Client: The target is a class III aminotransferase from Alphaproteobacteria, possibly one domain of it.
Target sequence: MVYAGNPLACAAGLAVLGEIDRLDLLANATRMGDRLKGGLHALAERYPFIGDVRGKGLLLAAEFVSDKQTMAPLPAGLNAYNRVVELAYERGLIIYSRRTRGGVDGDHFLICPPMIVTGAEADEILSILDDTLSALAWELKLPMAGF
Starting minibinder: GIHYYLGLGLAISRRDQDRVLDESYELLKAQGASPEIVAAYAELAERLRNARSAKEVQAAMDDYFDVLESQ

Predicted starting complex, target first:
Amino acid sequence: MVYAGNPLACAAGLAVLGEIDRLDLLANATRMGDRLKGGLHALAERYPFIGDVRGKGLLLAAEFVSDKQTMAPLPAGLNAYNRVVELAYERGLIIYSRRTRGGVDGDHFLICPPMIVTGAEADEILSILDDTLSALAWELKLPMAGF
Amino acid sequence: GIHYYLGLGLAISRRDQDRVLDESYELLKAQGASPEIVAAYAELAERLRNARSAKEVQAAMDDYFDVLESQ
């Protein structure tokens, strides 16, 4: 049965997601989004090759740079955007990656967790990203801050 | 924004993949997403369940985001 495009089906779909349920999901998206973005900022302090953390709610991204002051991109030949996704996948985390500058460089990854993500799940995502970025830094000989 | 509700649920632990994909599909429908978006998400979910590499995941996500951006 197809619900979209049918007025009765559309009304039934909207009725399934009541106002209280929508507000709870929106509040969770905001709360967990702030938690994840804070975690990405903490990772950016640990991994200096993360030069930009951006996004709102549960649609978040981290961009790789060779120099935080100039925001110069990582050399395209490092293939960082593909490697970060592969290393995360090996560690049990599905993330997505792209390049920004016409596909030439500007390597970054995106995280878009579900609106029902829990704090424990958010912490697990950040923990796997830490392991992933450590492996990436080792493989590509990129700097890591602190001990 | 309302835009961050559509089609999200893509940064997940592989352990939780089936649950997240099923729940996200139901939420997408409950939010009144178009038939085109719902069908694209169903295809994404099937491809993610069958994926055996990060490359297959990337390809499935590329195709899904192409549909989202065309809307």
């Amino acid at each position: 049965m197809v619900y979209a495009g049918n007025p009765l089906a559309c009304a039934a779909g909207l009725a399934v997601l009541g106002e209280i349920d929508r507000l709870d999901l929106l509040a969770n998206a905001t709360r967990m989004g702030d938690r994840l973005k804070g975690g990405l900022h903490a990772l950016a302090e640990r991994y200096p090759f993360i030069g930009d953390v951006r996004g709102k709610g549960l649609l978040l991204a981290a961009e790789f740079v060779s120099d935080k002051q100039t925001m110069a991109p990582l050399p395209a030949g490092l293939n960082a955007y593909n490697r970060v996704v592969e290393l995360a996948y090996e560690r049990g985390l599905i993330i997505y990656s792209r390049r920004t500058r016409g596909g030439v460089d500007g390597d970054h990854f995106l995280i878009c967790p579900p609106m029902i993500v829990t704090g424990a799940e958010a912490d697990e995502i950040l923990s796997i990203l830490d392991d992933t970025l450590s492996a990436l830094a080792w493989e590509l000989k990129l700097p890591m801050a602190g001990f | 924004g309302i835009h961050y509700y559509l089609g999200l649920g893509l940064a997940i632990s592989r352990r939780d993949q089936d649950r997240v994909l099923d729940e996200s599909y139901e939420l997408l429908k409950a939010q009144g997403a178009s038939p085109e978006i719902v069908a694209a998400y169903a295809e994404l979910a099937e491809r993610l369940r069958n994926a055996r590499s990060a490359k297959e995941v990337q390809a499935a996500m590329d195709d899904y985001f192409d549909v989202l951006e065309s809307q």
Every structure and every binding effect we discuss is computed from models; none has been measured.

Client: Take Y4F first, in the loop that opens the binder. It removes a hydroxyl and keeps the ring. How would you characterise its impact on the bound state?

Consultant: The bound state is predicted to be essentially unaltered, so the starting design stays the running best. Neither Y4 nor F4 holds a steady contact with the target. Elsewhere, binder L10 comes to rest against target C112, with no visible benefit. A hydroxyl that touches nothing on the target probably has little to give up.

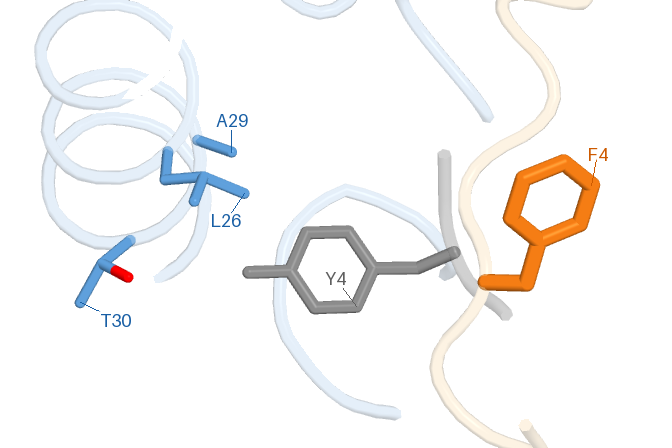
Close-up of Y4F, with the old side chain in gray, the new one in orange and target residues L26, A29 and T30 in blue. Here and below, any dashes link polar atoms that lie close in one sampled model; a bond that most other predictions lack is treated as absent in the text.

Client: Next is S13L, at the end of the same loop, just before the first helix. A small polar side chain becomes a larger greasy one. Would it hurt how this binder sticks to the target?

Consultant: No, it's predicted to help, and plainly. L13 is carried forward in the new running best. S13 only grazes target G92, L93 and E124, while L13 lies against E121, E124 and I125. Binder D16 also no longer sits close to the like-charged E124. The likely reason is that leucine offers more nonpolar surface, which suits I125 and the carbon-rich parts of the two glutamates.

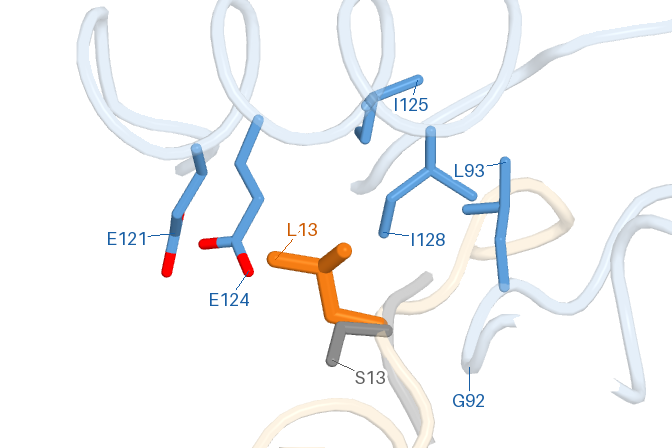
Close-up of S13L, with target residues G92, L93, E121, E124, I125 and I128.

Client: Suppose Y4F were present again, this time alongside L13. Would this binder become a poorer binder of the target?

Consultant: No, it's expected to be about as good as before, and Y4 stays. In this background Y4 has a glancing contact with target L59, which F4 doesn't keep. Binder L8 also loses its contact with C112. The contacts alone would suggest a small loss, but the prediction shows none, perhaps because such a slight touch contributes little.

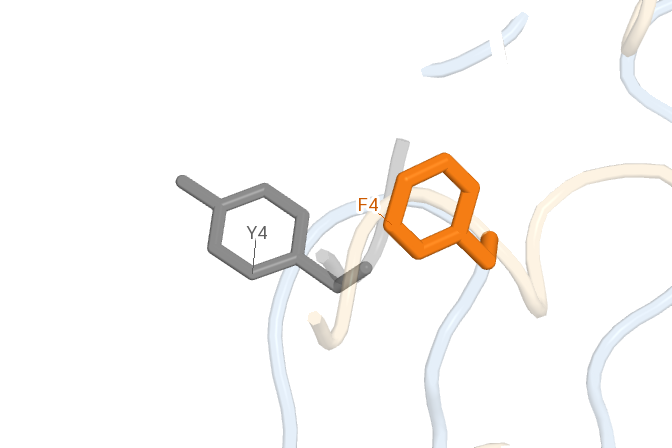
Close-up of Y4F with the old binder laid onto the new pose; no target residue is close enough to be drawn.

Client: Now A54L, at the start of the binder's last helix, which swaps a methyl group for a much bulkier side chain. What is its impact on the bound state?

Consultant: The bound state is predicted to be about as stable as before, so A54 is kept. Both side chains rest against target V85, E86 and Y89. Around them the contacts shift: binder V57 reaches I94 and F65 reaches R98, but Q58 loses its packing against Y96 and its hydrogen bonds to S97, both to the side chain and to the backbone. The gains and losses may roughly cancel.

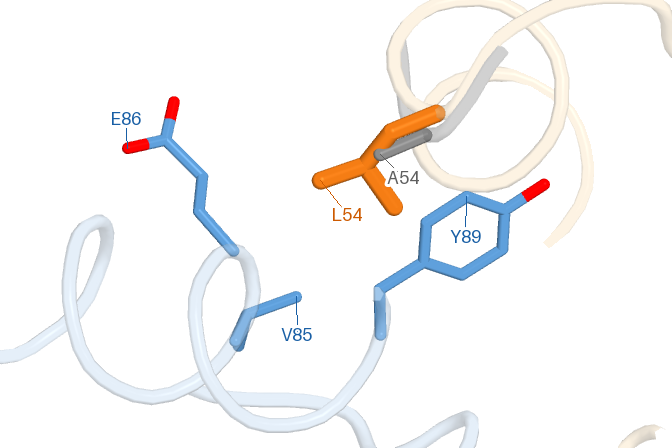
Close-up of A54L with the old binder laid onto the new pose, showing target residues V85, E86 and Y89.

Client: Back to the loop for I12F, right beside L13. A branched aliphatic side chain becomes an aromatic ring. Would that hurt how the binder sticks?

Consultant: No, it should help, according to the prediction, and by a clear margin. F12 joins L13 in the running best. The listed contacts don't show why. Both I12 and F12 lie against target I94 and share a backbone-to-backbone hydrogen bond with it, and with F12 in place L10 loses C112 and L13 loses E121. A plausible inference is that the larger, flat ring covers the greasy surface at I94 more fully.

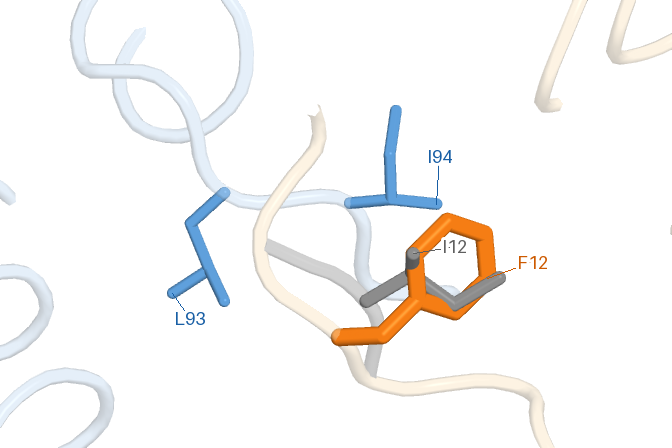
Close-up of I12F, with target residues L93 and I94.

Client: Suppose R19Q were present, on the first helix. It trades a positive charge for a neutral polar group. Would this binder become a poorer one?

Consultant: No, the prediction puts it level with the running best, which keeps R19. R19 forms a salt bridge with target E121, and Q19 has no steady contact with the target at all. Losing an ion pair at no predicted cost suggests that this one adds little, as can happen where water competes for the charges.

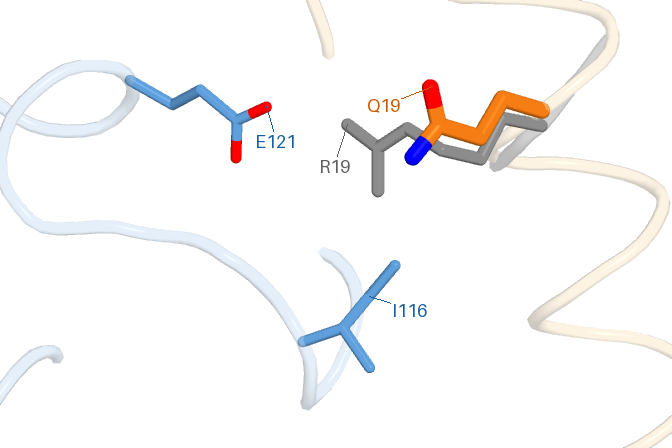
Close-up of R19Q, with target residues I116 and E121.

Client: A11H comes next, in the loop just before F12. Alanine's methyl group gives way to a polar ring. How would you describe the effect on the bound state?

Consultant: The bound state is predicted to be strongly destabilised, so A11 stays. A11 sits against target I111, C112 and P113, and its backbone hydrogen-bonds with that of C112. H11 keeps this backbone bond and gains a good deal: contacts with I95, Y96 and L110, plus side-chain hydrogen bonds to the backbone of Y96, L110 and C112. It loses P113, and L8 loses C112. More contacts clearly don't mean a better prediction here. The likeliest problem is size, with a bulky side chain forced into a space that suits a methyl group.

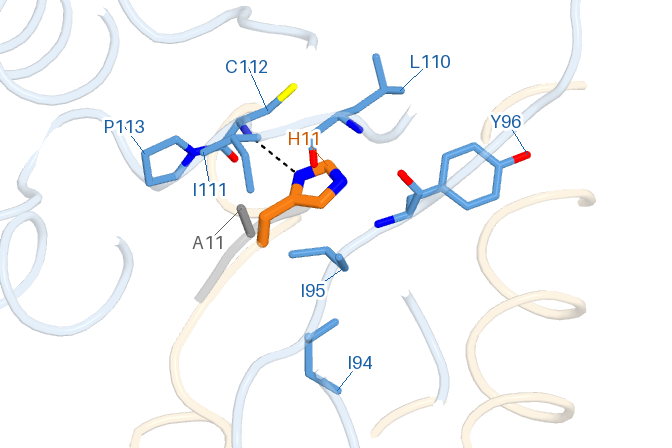
Close-up of A11H, with target residues I94, I95, Y96, L110, I111, C112 and P113.

Client: Then consider A11I at the same position, which is also larger but entirely nonpolar. Would it hurt how this binder sticks to the target?

Consultant: Yes, it's predicted to hurt, though less than histidine does, and A11 remains. I11 keeps every contact A11 makes and adds L93, I95 and I125. L10 gains C112 while L8 loses it. Since a greasy side chain also fails here, polarity can't be the whole problem. Bulk is the simplest explanation that covers both substitutions.

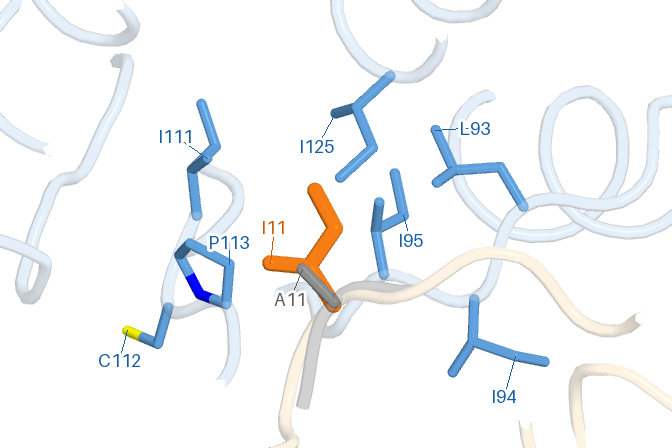
Close-up of A11I, with target residues L93, I94, I95, I111, C112, P113 and I125.

Client: Suppose L13Y were present, putting an aromatic ring with a hydroxyl where leucine now sits. Would the binder become a poorer one?

Consultant: Yes, a much poorer one, by prediction, and L13 is kept. L13 now lies against target E124. Y13 does too, while adding a hydrogen bond to E124 and a contact with I128. In exchange, L8 and A11 both lose their packing against C112, although L10 gains it. Tyrosine may simply be too large here, disturbing the neighbouring loop by more than its new hydrogen bond repays.

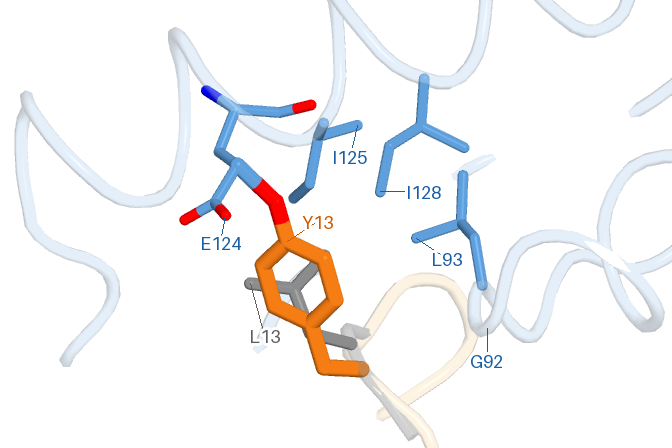
Close-up of L13Y, with target residues G92, L93, E124, I125 and I128.

Client: L27I is a subtler change, near the far end of the first helix. The atoms are the same in number, but the branch point moves. What does it do to the bound state?

Consultant: The bound state is predicted to be practically unaltered, and L27 stays. Both side chains rest against target M115, and no other contact changes. The two are equally greasy and equal in size, so a near tie is unsurprising.

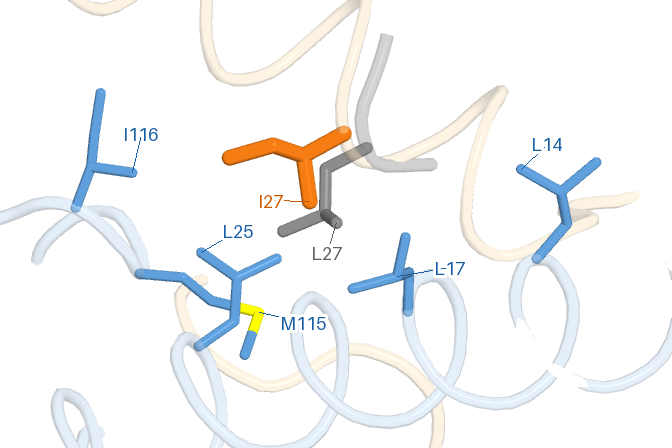
Close-up of L27I, with target residues L14, L17, L25, M115 and I116.

Client: The same swap is possible in the opening loop, as L6I. Would it hurt how the binder sticks?

Consultant: No, likely no real effect, according to the prediction, so L6 is retained. This time the contacts do move: L6 lies against target M115, whereas I6 leaves it and only brushes L59. The unchanged ranking suggests that the contact with M115 at this position isn't critical.

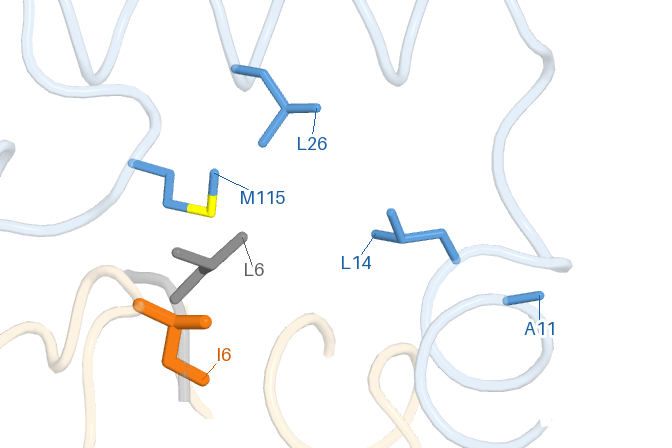
Close-up of L6I, with target residues A11, L14, L26 and M115.

Client: Suppose E69Y were present, close to the binder's C-terminal end. A negative charge becomes an aromatic ring. Is the result a poorer binder?

Consultant: No, one expected to be about as good as before, and E69 stays. E69 forms a salt bridge with target R98, and Y69 finds no steady partner on the target. As with R19, a single ion pair disappears without a predicted penalty, so this one probably contributes little too.

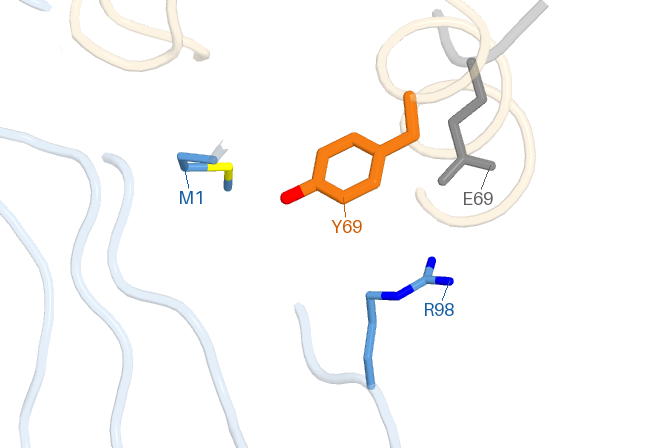
Close-up of E69Y, with target residues M1 and R98.

Client: D62M lies on the same helix, and replaces a charged side chain with a long, flexible, nonpolar one. How does it affect the bound state?

Consultant: The bound state is predicted to be much the same, so D62 is kept. D62 both hydrogen-bonds to target Y96 and lies against it. M62 gives up the hydrogen bond but keeps the packing. Methionine's greasy surface against the aromatic ring may make up for the lost bond.

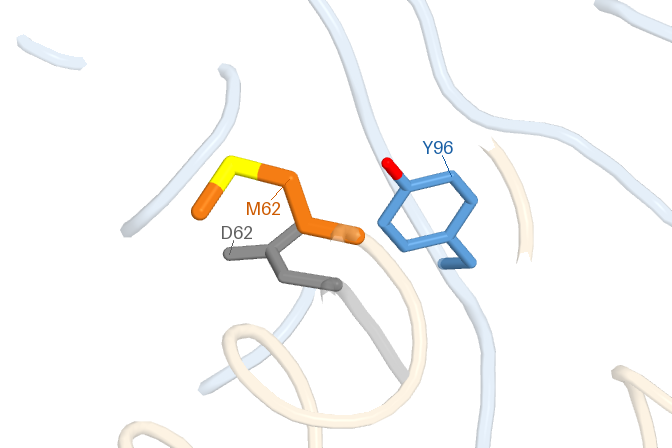
Close-up of D62M, with target residue Y96.

Client: With F12 and L13 both in place, what about Y4F once more? Would it hurt how this binder sticks to the target?

Consultant: No, the prediction again shows no real effect, and Y4 stays. Now Y4 and F4 both rest against target L59. The ring is what the two share, so the hydroxyl seems dispensable in this background as well.

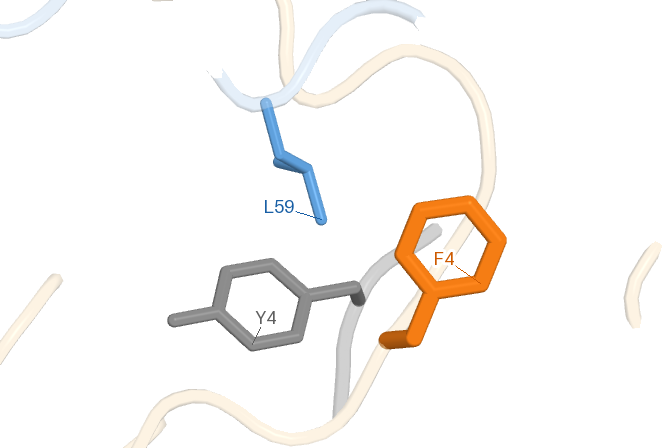
Close-up of Y4F, with target residue L59.

Client: Suppose A30G were present, towards the end of the first helix, removing the side chain's only carbon. Would the binder be a poorer one?

Consultant: No, roughly as good, by prediction, and the running best keeps A30. A30 touches target L17, and G30 touches nothing steadily. Q58, on the last helix, gains a contact with V85. A lone methyl group offers little surface, so its loss may simply be too small to register.

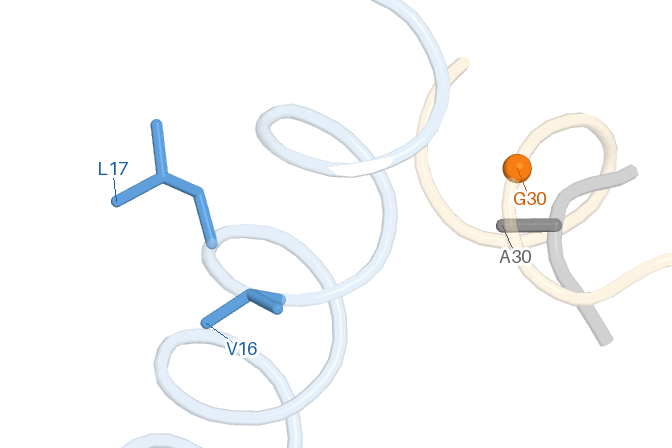
Close-up of A30G, with target residues V16 and L17.

Client: Position 13 again, with L13I this time. What is the impact of that substitution on the bound state?

Consultant: The bound state is predicted to be nearly unchanged, so L13 stays. Both side chains lie against target E124. I13 also reaches I125, and Q58 gains V85, but neither shifts the ranking. Leucine and isoleucine match in size and greasiness, which probably matters more here than exact shape.

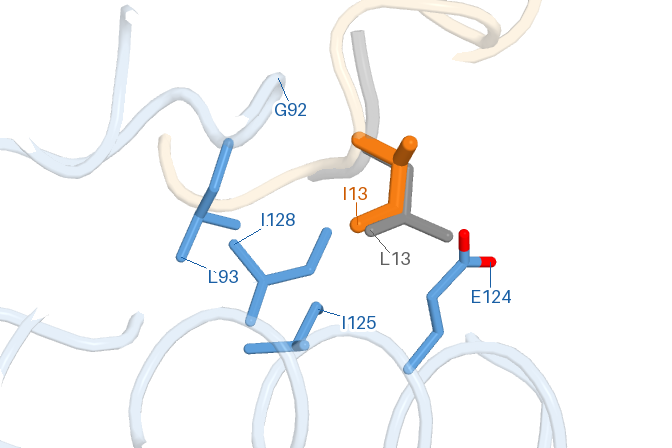
Close-up of L13I, with target residues G92, L93, E124, I125 and I128.

Client: And F12L, which keeps position 12 greasy but gives up the ring. Would that hurt how the binder sticks?

Consultant: Yes, it's predicted to hurt, and plainly, so F12 stays. L12 keeps both the packing against target I94 and the backbone-to-backbone hydrogen bond, so the contacts don't reveal the cause. Still, phenylalanine is predicted to do better than isoleucine in one step and leucine in another, which points to the ring's size or aromatic character.

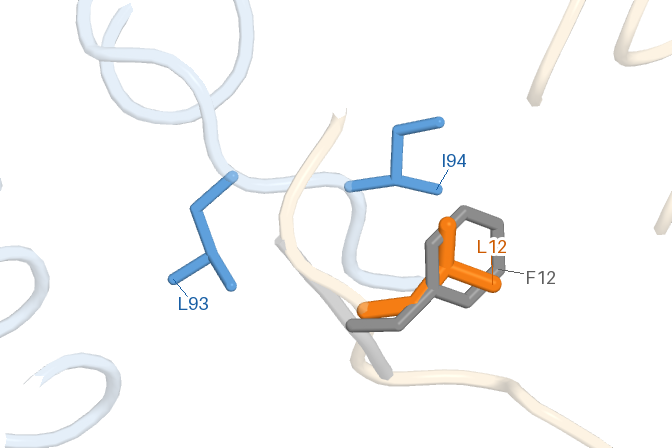
Close-up of F12L, with target residues L93 and I94.

Client: Which design is the overall best, then?

Consultant: It is the one carrying S13L and I12F, predicted to be far better than the start.
Final design: GIHYYLGLGLAFLRRDQDRVLDESYELLKAQGASPEIVAAYAELAERLRNARSAKEVQAAMDDYFDVLESQ

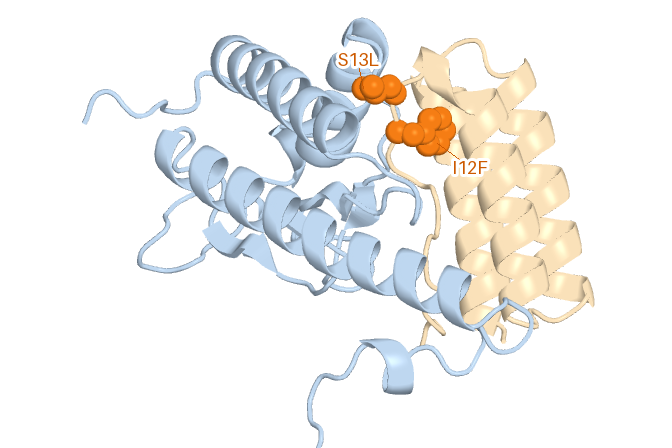
The whole final complex, with the target in pale blue, the binder in pale orange and the side chains that differ from the start as orange spheres.

Client: What does this target want from a binder?

Consultant: Above all, the predictions favor a well-fitted loop at positions 11 to 13. Position 11, against I111, C112 and P113, should stay small, since histidine and isoleucine both lose ground despite adding contacts. Position 12, facing I94, favors phenylalanine over either aliphatic side chain tried. Position 13, beside E124 and close to I125, favors a mid-sized aliphatic: leucine beats serine, isoleucine matches leucine, and tyrosine does far worse.

The loop's backbone also hydrogen-bonds with the target, from G9, L10 and A11 to C112 and from F12 to I94. No step tests those bonds directly, but keeping them looks prudent.

Elsewhere the predictions are tolerant. Positions 4, 6, 27, 30 and 54 accept the modest nonpolar changes tried, and the polar contacts of R19, D62 and E69 can each be lost without a predicted cost. Those were single substitutions, though, so removing several together could behave differently. On the last helix, Q58, M61 and F65 gather around Y96 but were never varied, so their importance remains open.

What to avoid is bulk at position 11, a large polar ring at position 13, and the assumption that a design with more contacts will also be predicted to bind more tightly.